The target is the probable transcription termination protein NusA from Archaea, possibly a single domain of it: MKIKYDISLMKFMSLFENLTHASLKDCFIDEKTNTLVFVVQPGQIGKALGKKAANVKKLENKLQRKIRIIEYHPDKLEFIRNMIMPLRAEDISADEEGIVTITGSDTKTKGLIIGRNAQNLRNLEANVRRYFDVKEIKVV

The starting binder is a nanobody (VHH), numbered sequentially along its chain: QLQLVESGGGLVQAGGSMRLSCAASGSITVSAEGWHRQAPGKQRELVAAIAGGSTLYDDSVKGRFTISRDNTKNTVYLQMNSLKVEDTAVYYCARFRLPPPAKIYWGQGTQVTVSS

Predicted structure:
């Protein structure tokens, strides 16, 4: 099962690179959203999406599953900003304990970032922890 | 720096057999190894993969192709039997390091041409 998962990810990455010509940082399945996530290297998001984001639909058709393309950033806060797109934060900051604060622009945006029972927020924390040390993410 | 060198391709008649080899110069920890192929005008597709003794094959080659690994030679093989004209493609070996960070290392490719 783990071995079958690894082979599947290789298949997904191979197709992604061949179709988009973009350089990948990572590929994983977000089990809470049942979404295949491609994390591209910095500067690769335009190539990955293609003209009018046409590559997203091509990939979803070929892979028969929902996908998401995210641009990696070596700065933790900028990566979190990318992770919440298309939602926009007014500010994102971190303290020395590793607590990140996202300042939402309005109540609707804050609600969408947090999600029902904070499930979107907990999922964001888990995905960010793949690359960065984060103790907690708060939304204010 | 890992380099992958494919060998063993060429021309073969339908019904024939051929063995491809992929030798690695250099060393990295990988989670899986595989062979892909790309026919003219088509997308590159996974043909066979091996990870930790487990294998996976595309339905179009099951029963005809066998992937194997010789750890002492750091070499991966693709044995292709009962070849069909539809198997004509450039065959690429690949080695995969899964996250984090994930990376695919590709060979240069070797042409396999199956004549009727």
């Amino acid at each position: 099962m783990k071995i079958k998962y690894d082979i599947s990810l290789m298949k997904f990455m191979s197709l992604f690179e061949n179709l988009t010509h973009a350089s990948l940082k990572d590929c994983f399945i977000d089990e809470k959203t049942n979404t295949l996530v491609f994390v591209v290297q910095p500067g690769q998001i335009g190539k990955a999406l293609g003209k009018k984001a046409a590559n997203v639909k091509k990939l979803e058709n070929k892979l028969q599953r929902k996908i998401r393309i995210i641009e990696y950033h070596p700065d933790k806060l900028e990566f979190i900003r990318n992770m919440i797109m298309p939602l926009r934060a007014e500010d994102i900051s971190a303290d020395e304990e590793g607590i990140v604060t996202i300042t939402g622009s309005d109540t609707k945006t804050k609600g969408l970032i947090i999600g029902r029972n904070a499930q979107n927020l907990r999922n964001l924390e888990a995905n960010v922890r793949r690359y960065f040390d984060v103790k907690e993410i708060k939304v204010v | 720096q890992l380099q992958l060198v494919e060998s063993g391709g060429g021309l073969v008649q339908a019904g024939g057999s051929m063995r491809l080899s992929c030798a690695a110069s250099g060393s990295i920890t990988v989670s899986a190894e595989g062979w892909h192929r790309q026919a003219p005008g088509k997308q590159r597709e996974l043909v066979a993969a091996i990870a930790g003794g487990s294998t996976l094959y595309d339905d179009s080659v099951k029963g005809r192709f066998t992937i194997s690994r010789d750890n002492t030679k750091n070499t991966v093989y693709l044995q292709m039997n009962s070849l069909k004209v539809e198997d004509t493609a450039v065959y690429y070996c690949a080695r995969f390091r899964l996250p984090p960070p994930a990376k695919i290392y590709w060979g240069q490719g070797t042409q396999v041409t199956v004549s009727s």

All structures and outcomes described here are computed predictions, untested by experiment.

The first round introduces L56Y in CDR2, and what it produces is tighter predicted binding. Binder L56 only grazes target I7, whereas Y56 rests against both I7 and K11 on a target helix. The larger ring probably spans these residues, one helical turn apart, better than leucine can. L56Y is carried forward, and this variant becomes the baseline, the best design so far.

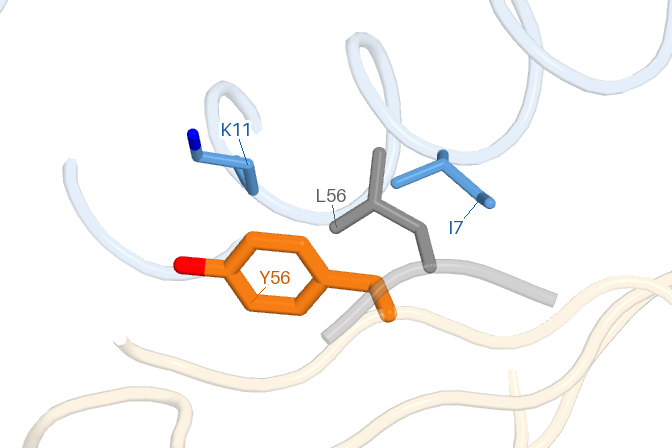
L56Y beside target I7 and K11, with the old side chain in gray, the new one in orange and target residues in blue. Throughout, dashed lines are the polar contacts of just the one model drawn; the text goes by what most predictions agree on, which may be fewer bonds.

Binding is next modelled for P101D in CDR3, and the result is a gain over the baseline. Binder P101 makes marginal contact with K25 on a target strand, while D101 forms a salt bridge with it. Binder P99 also gains contact with target M13. Pairing a carboxylate with the lysine is the likely source of the benefit, and P101D joins the baseline.

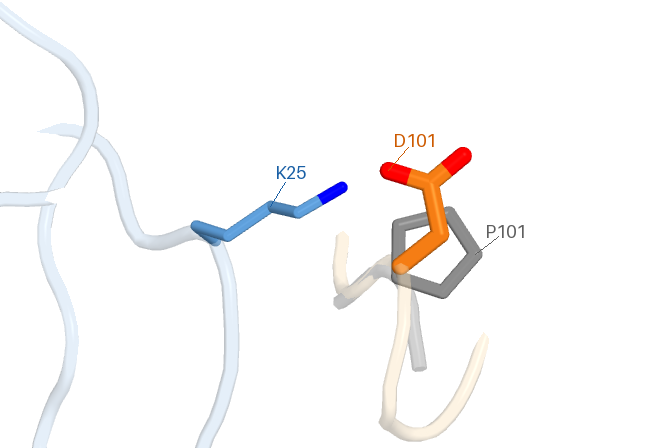
P101D beside target K25.

The E33M form, altered in CDR1, is predicted to perform better than the baseline. Both side chains only skim target M10, so the direct contact does not explain the gain. Elsewhere, binder framework residues Q43 and L46 come to lie against target N18 and S14, respectively. Removing a charge from the edge of a nonpolar patch may help the surfaces settle together. The baseline now carries L56Y+P101D+E33M.

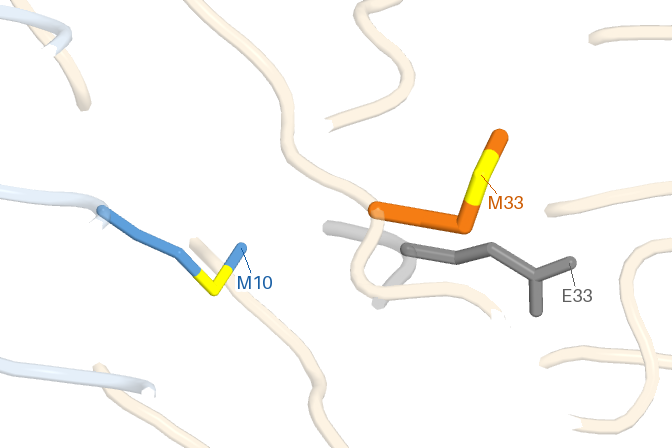
E33M beside target M10.

For A32V, also in CDR1, the computed verdict is strongly detrimental. Valine sits against target M10 just as alanine does, but binder L46 loses its contact with target S14. The branched side chain may need more room than is available and shift the binder on the helix. A32 is retained.

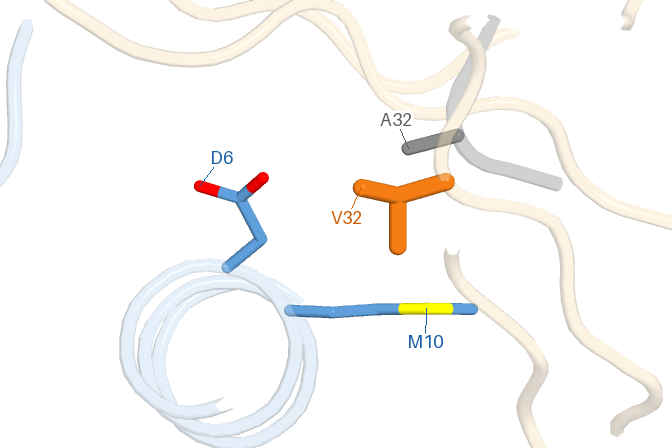
A32V with target D6 and M10.

M33I is expected to be neutral for binding relative to the baseline. Isoleucine, like methionine, makes only glancing contact with target M10. Their similar performance suggests that replacing the original glutamate with something nonpolar matters more than the exact shape of the replacement. The baseline keeps M33.

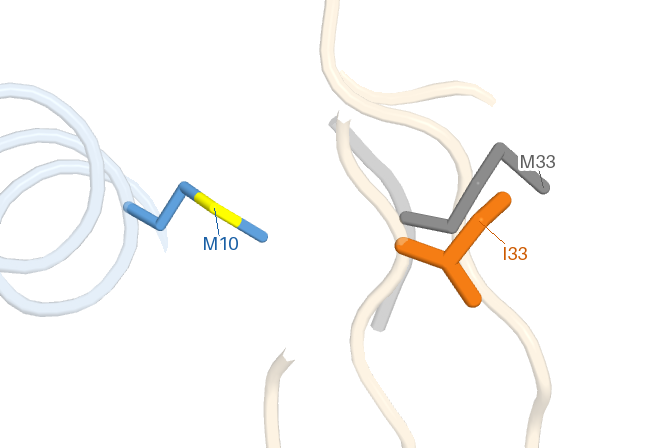
M33I beside target M10.

The prediction for I104R in CDR3 is a much worse binder. Binder I104 lies against M13 and E17 of the target helix, but the arginine variant cannot be placed reliably on the target, so its contacts are unknown. Although arginine could in principle pair with target E17, the result suggests that compact hydrophobic packing is worth more here. The mutation is dropped.

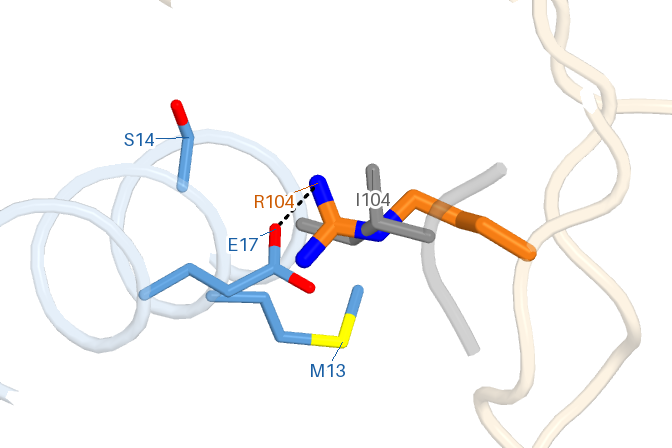
I104R with target M13, S14 and E17.

What A102T produces, in the same loop, is weaker predicted binding. Binder A102 touches target M13 and forms a backbone-to-backbone hydrogen bond with target K25. Threonine preserves both interactions and adds packing against target K25 and D26, so the contacts alone do not account for the loss. One possibility is that a branched, polar side chain fits awkwardly where the two backbones approach closely. A102 stays.

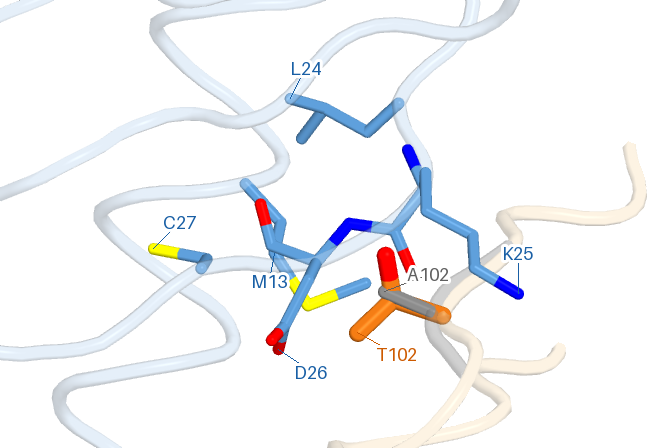
A102T with target M13, L24, K25, D26 and C27.

The next round examines A102F, and the result is a large predicted loss relative to the baseline. Phenylalanine keeps the hydrogen bond to target K25 and the contact with M13, and also reaches target E17 and L24. Its neighbours rearrange: binder F96 and I104 both lose target M13, while binder P99 exchanges target C27 for M13 and D26. The ring appears to make its own contacts at the expense of the surrounding packing, and it is not kept.

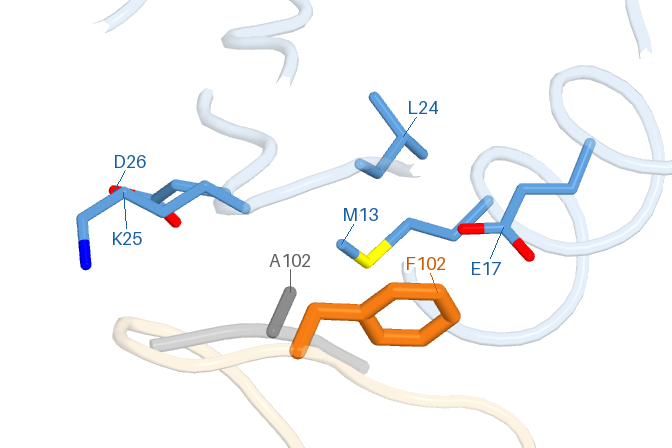
A102F with target M13, E17, L24, K25 and D26.

Against the target, the A102D form is predicted to perform far worse than the baseline. No dependable binding arrangement emerges to compare with the contacts of alanine. A carboxylate next to the nonpolar side chain of target M13 would probably be costly to bury. Threonine, phenylalanine and aspartate all fall short here, consistent with a site suited to a small nonpolar residue, and alanine remains.

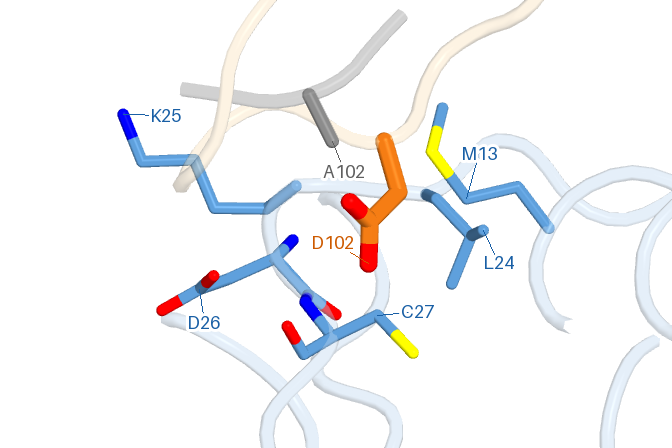
A102D, laid onto the pose of the baseline, with target M13, L24, K25, D26 and C27.

For Y56E in CDR2, the modelled effect on binding is inconsequential. Binder Y56 leans on target I7 and K11, whereas E56 keeps the I7 contact and engages K11 through a salt bridge. Charge pairing seems to compensate for the lost ring, and both residues reach the lysine, which the original leucine does not. Y56 stays in the baseline.

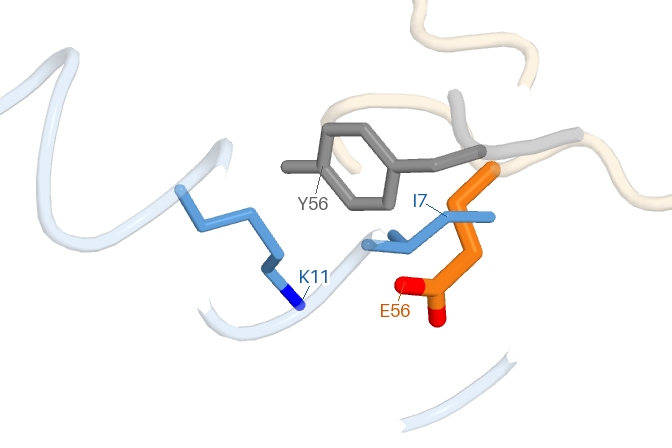
Y56E beside target I7 and K11.

A51W, also in CDR2, is expected to be highly detrimental to binding. Binder A51 nestles against target I7, but tryptophan contacts target M10 instead, and binder L46 separates from target S14. The indole is probably too large for the space that alanine occupies and disturbs the seating of the helix. The mutation is discarded.

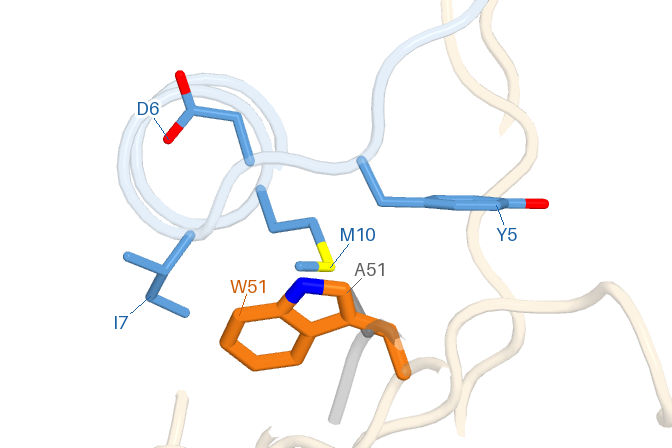
A51W with target Y5, D6, I7 and M10.

L98E in CDR3 gives what is predicted to be a much poorer binder. Binder L98 rests on target D6, while E98 has no persistent contact with the target. Binder L46 loses target S14 and binder P99 loses target C27, although binder A102 gains target D26. Loss of the leucine packing, compounded by repulsion from the acidic D6, is a plausible explanation. L98 is retained.

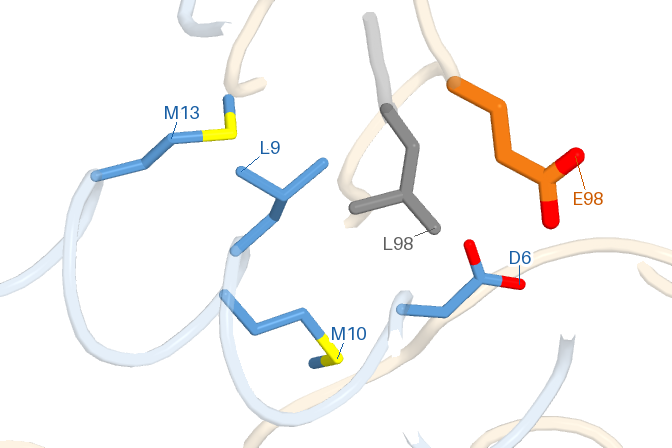
L98E with target D6, L9, M10 and M13.

What S54Y produces in CDR2 is essentially unaltered predicted binding. Binder S54 brushes target I3 and I7, and tyrosine makes fuller contact with I3 alone. This contact may be too peripheral to contribute much, and the baseline keeps serine.

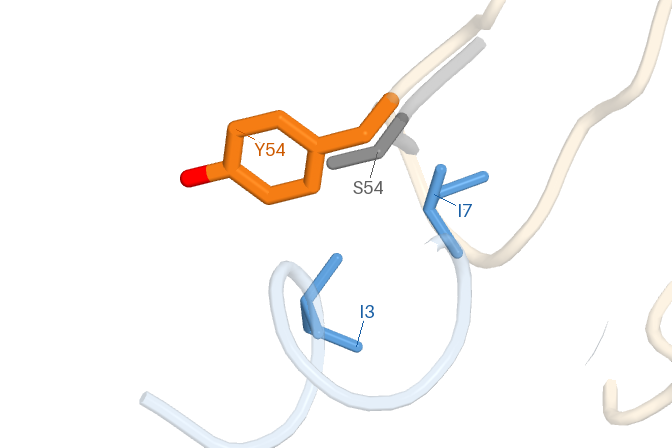
S54Y beside target I3 and I7.

Binding is computed for L98R in CDR3, and the result is a loss relative to the baseline. Arginine replaces the packing of leucine against target D6 with a salt bridge to the same residue, and binder P99 again parts from target C27. The penalty is smaller than with glutamate, as the charges would suggest, but even a complementary charge apparently cannot replace the fit of leucine. L98R is not carried forward.

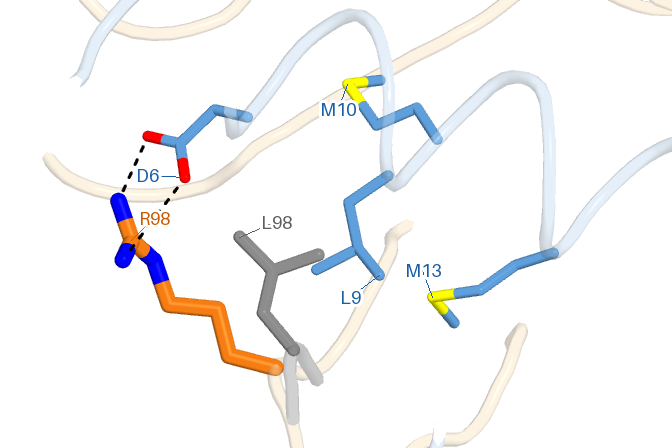
L98R with target D6, L9, M10 and M13.

The G53Y form, altered in CDR2, is predicted to perform on a par with the baseline. Binder G53 lies just within reach of target I3, and tyrosine establishes no lasting target contact. The ring probably points into solvent, where it neither helps nor obstructs. G53 is kept.

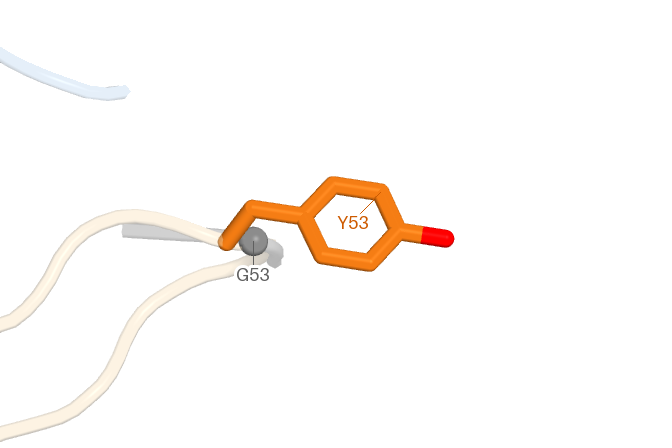
G53Y, with no target residue close enough to be drawn.

The best design overall is L56Y+P101D+E33M, which has a confidently modelled interface and is predicted to bind far better than the starting nanobody. Its sequence is: QLQLVESGGGLVQAGGSMRLSCAASGSITVSAMGWHRQAPGKQRELVAAIAGGSTYYDDSVKGRFTISRDNTKNTVYLQMNSLKVEDTAVYYCARFRLPPDAKIYWGQGTQVTVSS

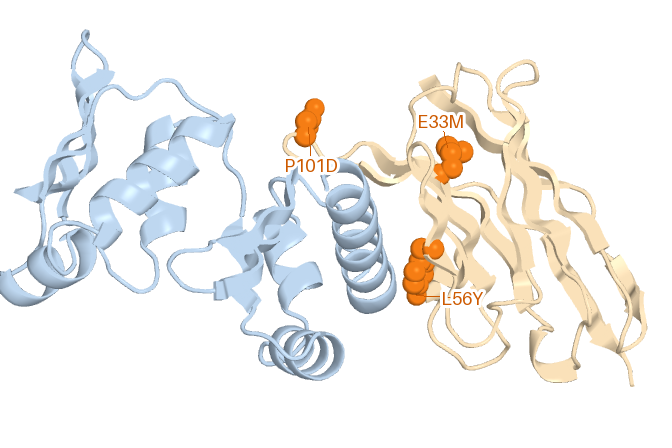
The whole final complex, with the target in pale blue, the binder in pale orange and the side chains changed by L56Y+P101D+E33M as orange spheres.

The predictions favor a binder that covers the helical face of the target from D6 to N18 with closely fitted, mostly nonpolar side chains. Binder A51 meets target I7, binder A32 and F96 meet target M10, and binder F96, A102 and I104 gather around target M13. The framework extends this surface, with binder H36 and R44 supplying hydrogen bonds in the region of target S14 and N18, and binder Q43 and L46 adding packing. CDR3 also engages the adjacent target strand, through binder P99 against target C27 and the backbone of binder A102 bonded to target K25.

Among the residues compared, the favored choices on the binder are aspartate at 101 to pair with target K25, tyrosine or glutamate at 56 to reach both target I7 and K11, and methionine or isoleucine at 33. Binder positions 32, 51 and 102 do best as alanine, and 98 and 104 as leucine and isoleucine, while 53 and 54 each accept tyrosine without benefit. The predictions argue against adding bulk at those three alanines and against placing a charge at 98, 102 or 104, even where an oppositely charged target residue lies nearby.